# Editing an antibody against a response regulator receiver protein

The target is a response regulator receiver protein from Pseudomonadota.

Target sequence: MSLRVLLVDDSKVSRLALTKSLRKIDESLQISEVNSADAAEQHLANENVDLMLIDFNMPERDGLELAEVVTATYPHIKQTLVTANIQDAIRERAAEMGLAFIGKPVKPEELANIIGG

Starting antibody Fv, with heavy and light chains each numbered sequentially: VH: QVQLQQSGPRLVRPSQTLSLTCAISGDSISGRGVLWSWIRQSPSRGLEWLGRTRYFPAWLNDYAVSVKSRITVNPDTSRNQFTLQLNSVTPEDTALYYCARTQFYRSGSGLKRSSYWGQGTLVTVSS VL: QSALTQPASVSGSPGQSITISCTGTSSDVEYNDYFNWYQQHPDKAPKVLLYEVSKRASGVSSRFSGSKSGNTASLTISGLQAEDQADYHCSSVASGSTRVFGGGTKLTVL

Folding the sequences together gives this model.
């Protein structure tokens, strides 16, 4: 049974890099991509997802606001916040919500832990 | 009703700092799901997004590459306002400056957008 | 030199439909859905019409519709009315999560 993974990131380059890394870890992953928080919610309304990788700094709604909505509405989804912004306030909020937290640039071993863990 | 009231000088000398203020009524500047932005408009370049701030238990700022070395956007929660500082101005910074609020919210079954703009401040940069 | 290219002007007669194009020049613009459309009457601030390609802002008539194909977003105004005479701007997101605007299109209603 392959995990259903949703990538939420406004950058196509970032999504391509993550997809490539995820495929190297597990070719069987069912990977979907959206480029905004609104698109993520629309996807979740229609499709089942096991794991989300959420970029923090998106141009309109940020990834923490999306994660709050997902936690409230889809508590079964495992969420990871992926960000170049490592301010303590972001890390602390992610920890309060039970989100995994990965800094950019994303290391393959960190992704493997998220997928395997 | 949210209203954005702009204030600041209309004439600035080259090499000085342009400072503009956007005062908010009808909402708190530290609301979640809100973007506080500065945009300018000139005949030669049209609309230009300059930067924004947003609140997420702390403040996150993002700036246009063209002005990133000269711009600061400052929220002021005690006065419920945010400011633009643009250092080392030249005549090319002459423009109509707007502040704007974009909110993302849920209403009924859908996600909605609202957008409020200040009245605009025409700033001339000349000797 | 704008990352988004719009025609400088378009015109139409009352009752007709018109379309204004907005073409991106980078791959980030081609694959994002952050296209917004704004209407601006003389001496007024821009007003958002559409966001995320096709979603109408509150209070915007269904005569305004949007679509995207590849790197080109389109604003269509059906049943053209005199009050539609204005400048129309598009915007999208470029690299680094920054917003960029097109050069604007002046719509004349004949």
């Amino acid at each position: 049974m392959s995990l259903r993974v949703l990538l939420v990131d406004d950058s196509k380059v970032s999504r391509l890099a993550l997809t490539k890394s995820l495929r190297k870890i597990d070719e069987s992953l069912q990977i979907s991509e959206v480029n905004s928080a609104d698109a993520a919610e629309q996807h979740l309304a229609n499709e089942n997802v096991d794991l989300m990788l959420i970029d923090f700094n998106m141009p309109e709604r940020d990834g923490l606001e999306l994660a709050e909505v997902v936690t409230a509405t889809y508590p079964h989804i495992k969420q990871t916040l992926v960000t170049a912004n490592i301010q303590d306030a972001i890390r602390e909020r992610a920890a309060e919500m039970g989100l995994a937290f990965i800094g950019k640039p994303v290391k393959p071993e960190e992704l493997a832990n998220i997928i395997g863990g | 009703q949210v209203q954005l009231q702009q204030s600041g000088p209309r004439l600035v000398r080259p090499s000085q700092t342009l400072s503009l203020t956007c005062a908010i009524s009808g909402d708190s500047i530290s609301g979640r799901g809100v973007l506080w932005s500065w945009i300018r408009q000139s005949p030669s370049r049209g609309l230009e997004w300059l930067g924004r701030t947003r609140y997420f238990p702390a403040w996150l700022n993002d700036y246009a590459v063209s002005v990133k070395s000269r711009i600061t956007v400052n929220p002021d929660t005690s006065r419920n306002q945010f400011t633009l500082q643009l250092n080392s101005v030249t005549p090319e910074d002459t423009a109509l400056y707007y502040c704007a609020r974009t909110q993302f919210y849920r209403s009924g079954s859908g996600l909605k957008r609202s957008s409020y703009w200040g009245q605009g401040t025409l700033v001339t940069v000349s000797s | 030199q704008s990352a988004l290219t719009q025609p400088a002007s378009v015109s139409g007669s009352p009752g007709q439909s018109i379309t204004i194009s907005c073409t991106g020049t980078s791959s980030d613009v081609e694959y994002n859905d952050y296209f917004n459309w704004y209407q601006q009457h003389p001496d007024k601030a821009p007003k958002v019409l559409l966001y995320e390609v096709s979603k109408r802002a509150s209070g915007v008539s269904s005569r305004f519709s949007g679509s995207k194909s590849g790197n080109t977003a389109s604003l269509t105004i059906s049943g053209l009315q005199a009050e539609d005479q204005a400048d129309y701007h598009c915007s999208s997101v470029a690299s680094g999560s920054t917003r960029v605007f097109g050069g604007g299109t002046k719509l004349t209603v004949l």

All structures and binding effects here are computational predictions, not experimental measurements.

## Light-chain CDRs 1 and 2

The first trial is light Y34W, and the variant's engagement with the target likely fades sharply. Light Y34 lies against target D10, N35, S36, P59 and E60 and hydrogen-bonds to the N35 backbone. With tryptophan, no reliable bound arrangement emerges. The larger ring may fit poorly here, and it lacks tyrosine's hydroxyl. The starting design remains the current lead.

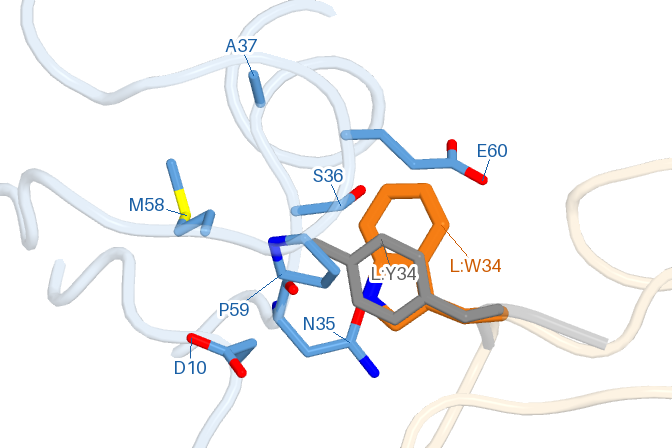
Light Y34W overlaid on the earlier pose, with the old side chain gray, the new one orange and target residues, including N35, P59 and E60, blue. Each close-up shows one of several predicted models, with close polar atoms joined by dashes; only those that persist from model to model count as bonds in the text.

As a variant of the current lead, light E52T is predicted to be a stronger binder. Light E52 presses against target D38, putting two negative charges together, whereas the shorter, neutral threonine only grazes it. Relief from that repulsion probably outweighs the lost contact. The edit is carried forward.

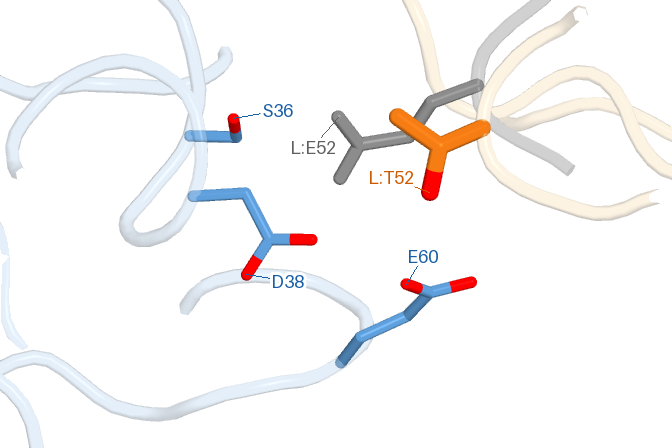
Light E52T beside target S36, D38 and E60.

## Heavy-chain CDR1

The heavy R32S mutant is expected to bind far less avidly than the current lead. Heavy R32 forms salt bridges with target D62 and E68 and rests against E65. Serine has neither the reach nor the charge to serve this acidic patch, which may be why the variant cannot be placed on the target with confidence.

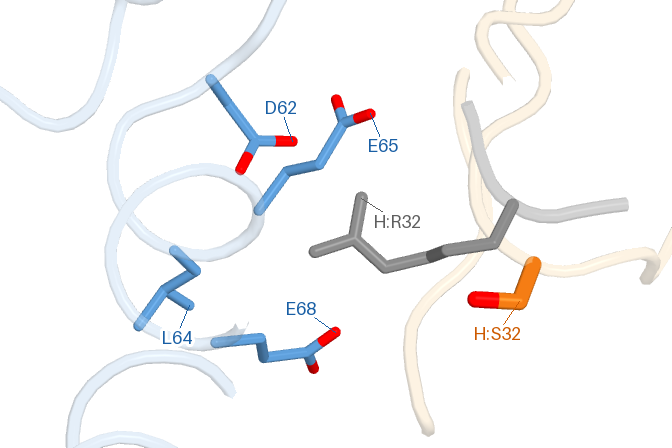
Heavy R32S near target D62, L64, E65 and E68.

Heavy R32M, compared with the current lead, produces much looser predicted binding. Methionine keeps much of arginine's length but cannot form its salt bridges, and the bound structure is again uncertain. Together with the serine result, this suggests that the position needs positive charge, and that length alone is not enough. Heavy R32 stays.

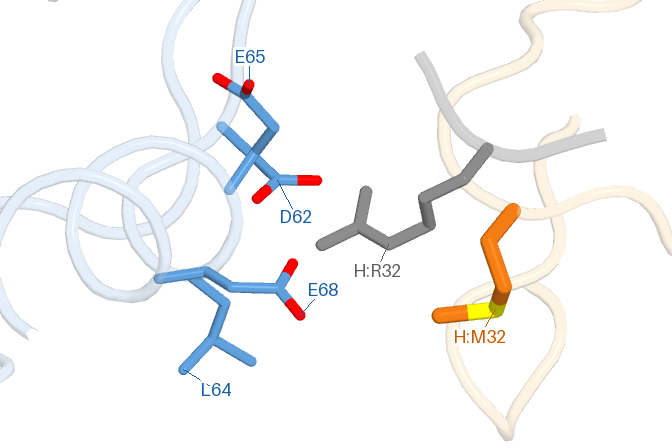
Heavy R32M near target D62, L64, E65 and E68.

## The CDR3 loops

According to the prediction, the heavy L111Y variant binds better than the current lead. Leucine sits against target D38 and R61. Tyrosine keeps both contacts and adds a hydrogen bond to R61. A ring with a polar tip seems to suit this charged surface better than a purely hydrophobic side chain, and the variant becomes the current lead.

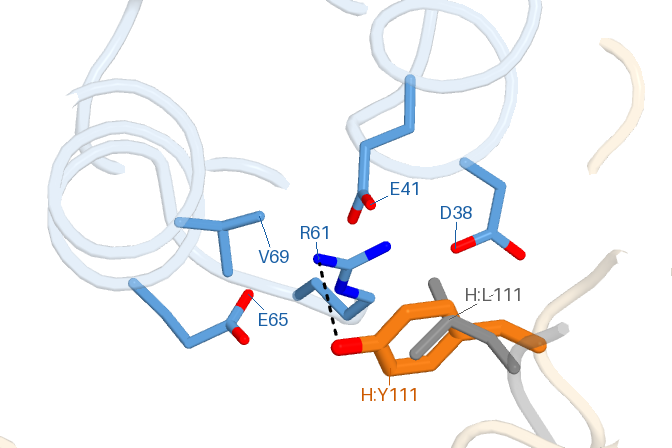
Heavy L111Y among target D38, E41, R61, E65 and V69.

With heavy R113N + light R99K, engagement with the target likely fades. Both arginines form salt bridges with target E60. After the edits, heavy N113 makes no lasting contact, and light K99 only brushes E60 despite keeping its charge.

Other contacts shift too. Light K55 gains a salt bridge to target D38, for example, while heavy F56 loses its packing against target F56 and I90. A weaker hold on E60 is a plausible cause, but the two edits' effects cannot be separated. Neither is kept.

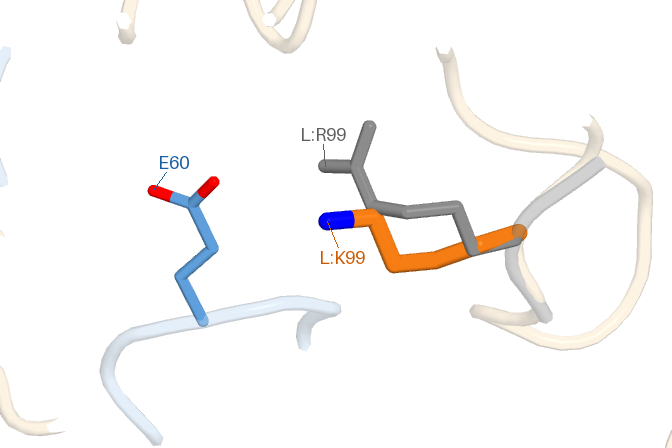
Light R99K beside target E60.

## Around the target loop from N57 to D62

As a variant of the current lead, heavy R54M is predicted to be a much weaker binder. From CDR2, heavy R54 hydrogen-bonds to the backbone of target M58 and E60. Methionine's side chain cannot donate such bonds, and the variant has no dependable modelled pose. The arginine probably helps position the antibody along this loop, and it stays.

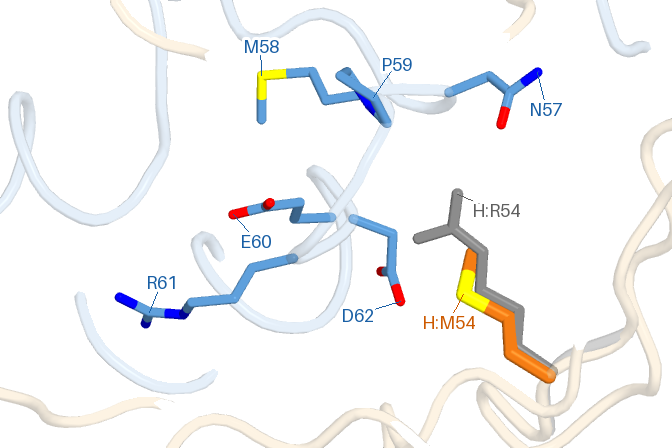
Heavy R54M overlaid on the earlier pose, alongside target N57 through D62.

The light Y34R mutant is expected to bind far less avidly than the current lead. Arginine preserves the hydrogen bond to the target N35 backbone and the packing against P59 and E60, but gives up contact with D10 and S36. Heavy R113 also loses its salt bridge to target E60.

Since tryptophan fares badly too, tyrosine's particular shape seems to matter, and it is retained. Nearby acidic residues do not guarantee that a positive charge will help.

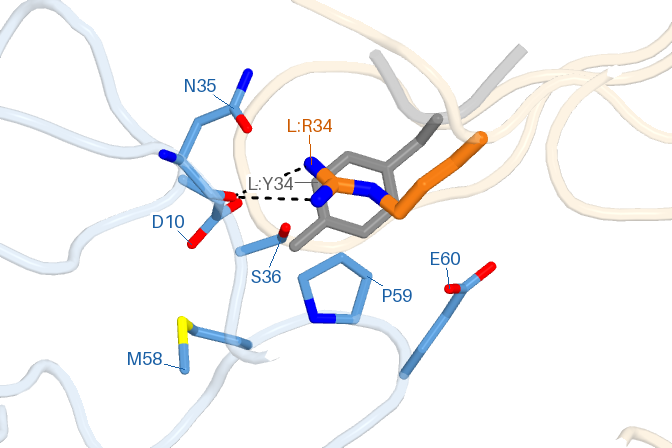
Light Y34R near target D10, N35, S36, P59 and E60.

Heavy Y111E, compared with the current lead, produces much looser predicted binding. The tyrosine lies against target D38 and R61 and hydrogen-bonds to R61, while the glutamate variant yields no trustworthy complex. Glutamate could in principle pair with R61, but it removes the ring and brings negative charge near target D38, E41 and E65. Either change could explain the loss, and heavy Y111 stays.

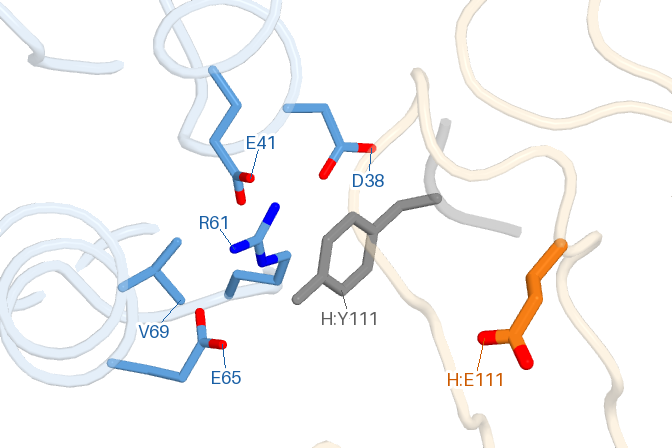
Heavy Y111E overlaid on the earlier pose, near target D38, E41, R61 and E65.

According to the prediction, the light N36W + light S97T variant binds better than the current lead. In CDR1, light N36 scarcely reaches target E60, whereas tryptophan both packs against it and hydrogen-bonds to it. In CDR3, light T97 loses serine's hydrogen bond to the target N57 backbone, but keeps the packing against N57 and P59 and adds M58.

Both edits appear to fill space around the target loop, though the gain cannot be assigned to either alone. The pair joins the current lead.

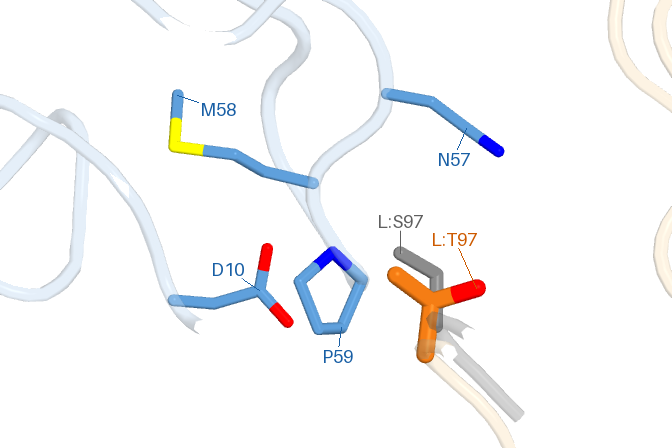
Light S97T beside target D10, N57, M58 and P59.

The heavy L35H variant's engagement with the target likely weakens. This CDR1 leucine makes only glancing contact with target P59, while histidine rests against E60 and hydrogen-bonds to its backbone.

The neighbours rearrange, however. Among other shifts, heavy R54 gains a salt bridge to target D62 but loses its hydrogen bonds to N57 and the M58 backbone, and heavy R52 comes away from target P59. The new contacts may be worth less than those displaced, and the edit is dropped.

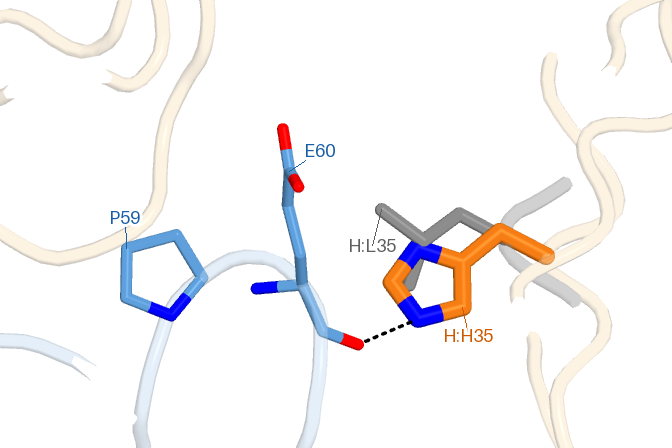
Heavy L35H beside target P59 and E60.

As a variant of the current lead, heavy R52M is predicted to be a far weaker binder. The CDR2 arginine lies against target P59, and methionine finds no consistent contact. Heavy R54 also loses its hydrogen bond to the target E60 backbone. Heavy R52 may help organize its neighbours, although these contacts only partly explain so large a drop. The arginine is retained.

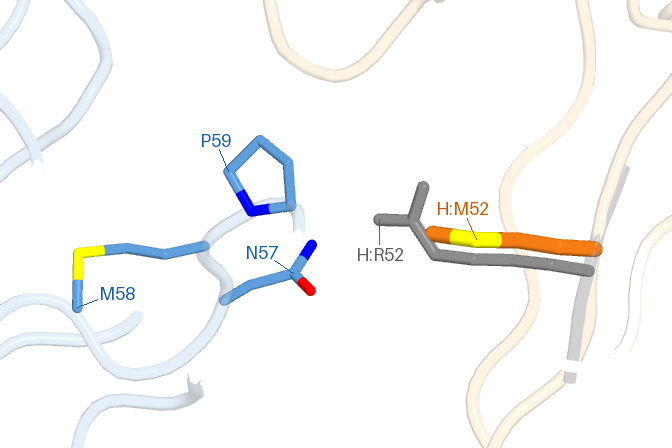
Heavy R52M near target N57, M58 and P59.

## Heavy-chain CDR3 and the light-chain loops

The heavy F104L + light D33K mutant is expected to bind much less avidly than the current lead. Heavy F104 packs against target E60 and R61, while light D33, in CDR1, just skims target N35. The variant's placement is too uncertain to describe new contacts. Losing the aromatic surface, reversing the charge or both could be responsible, and neither edit is kept.

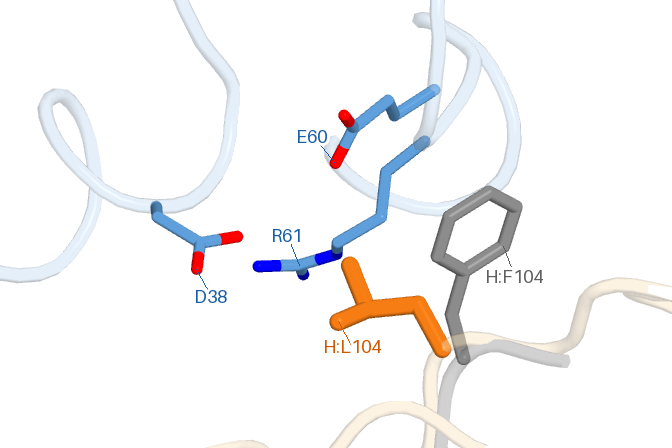
Heavy F104L overlaid on the earlier pose, near target D38, E60 and R61.

Heavy R106L + light K55T, compared with the current lead, produces far looser predicted binding. Heavy R106 forms a salt bridge with target E41, though it also lies near the positive target R61. Light K55, in CDR2, has marginal contact with target D38. No convincing pose emerges for the variant, perhaps because both edits remove positive charge facing an acidic helix. The pair is dropped.

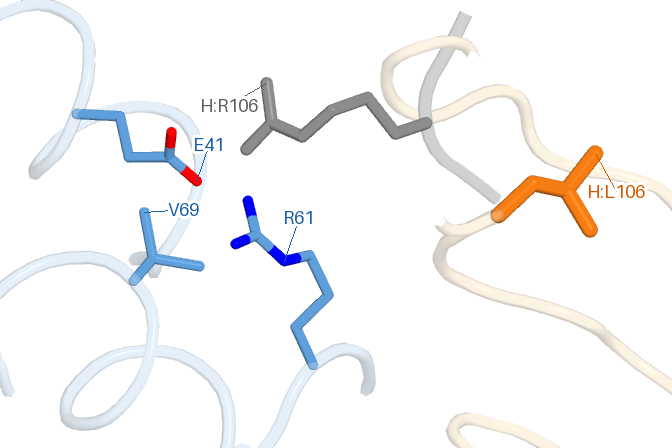
Heavy R106L overlaid on the earlier pose, near target E41, R61 and V69.

According to the prediction, the heavy R106H variant binds far worse than the current lead. Histidine, shorter and mostly neutral, hardly reaches target E41. Both the salt bridge and the like-charge contact with target R61 disappear, which suggests that the bridge is worth more than the repulsion costs. Light E52, by contrast, had no salt bridge with the target to lose. Heavy R106 stays.

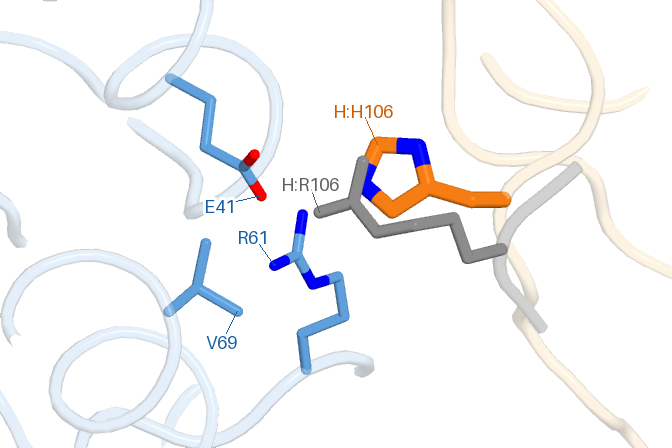
Heavy R106H near target E41, R61 and V69.

## The whole interface

The best design carries heavy L111Y + light N36W + light E52T + light S97T. It is predicted to bind far better than the starting design, and its interface is modelled with confidence.

Final sequence: VH: QVQLQQSGPRLVRPSQTLSLTCAISGDSISGRGVLWSWIRQSPSRGLEWLGRTRYFPAWLNDYAVSVKSRITVNPDTSRNQFTLQLNSVTPEDTALYYCARTQFYRSGSGYKRSSYWGQGTLVTVSS VL: QSALTQPASVSGSPGQSITISCTGTSSDVEYNDYFWWYQQHPDKAPKVLLYTVSKRASGVSSRFSGSKSGNTASLTISGLQAEDQADYHCSSVASGTTRVFGGGTKLTVL

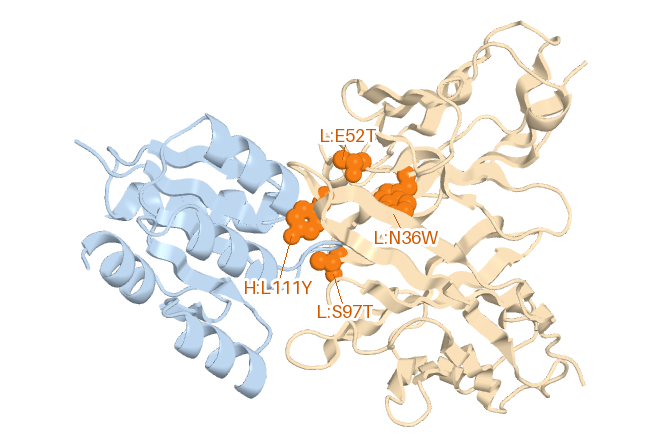
The final complex, with the target pale blue, the binder pale orange and the side chains that differ from the start shown as orange spheres.

The predictions favor a binder that surrounds the target loop from N57 to R61. Target E60 is central: it takes salt bridges from heavy R113 and light R99, a backbone hydrogen bond from heavy R54, and aromatic packing from heavy F104, light Y34 and light W36. Heavy R52 and light T97 lie against the adjacent target P59. On the acidic helices, long, positive side chains are favored, with heavy R32 reaching target E68 and heavy R106 reaching target E41.

The predictions also favor a small, neutral residue at light 52, tyrosine at heavy 111 and light 34, and light W36 and T97 as a pair. In the final model, heavy Y111 still packs against target R61 but hydrogen-bonds to E65, so its polar tip may have more than one useful partner.

They argue against placing acidic side chains near target D38, replacing the interface arginines, or adding a contact that displaces its neighbours' contacts, as histidine at heavy 35 appears to do.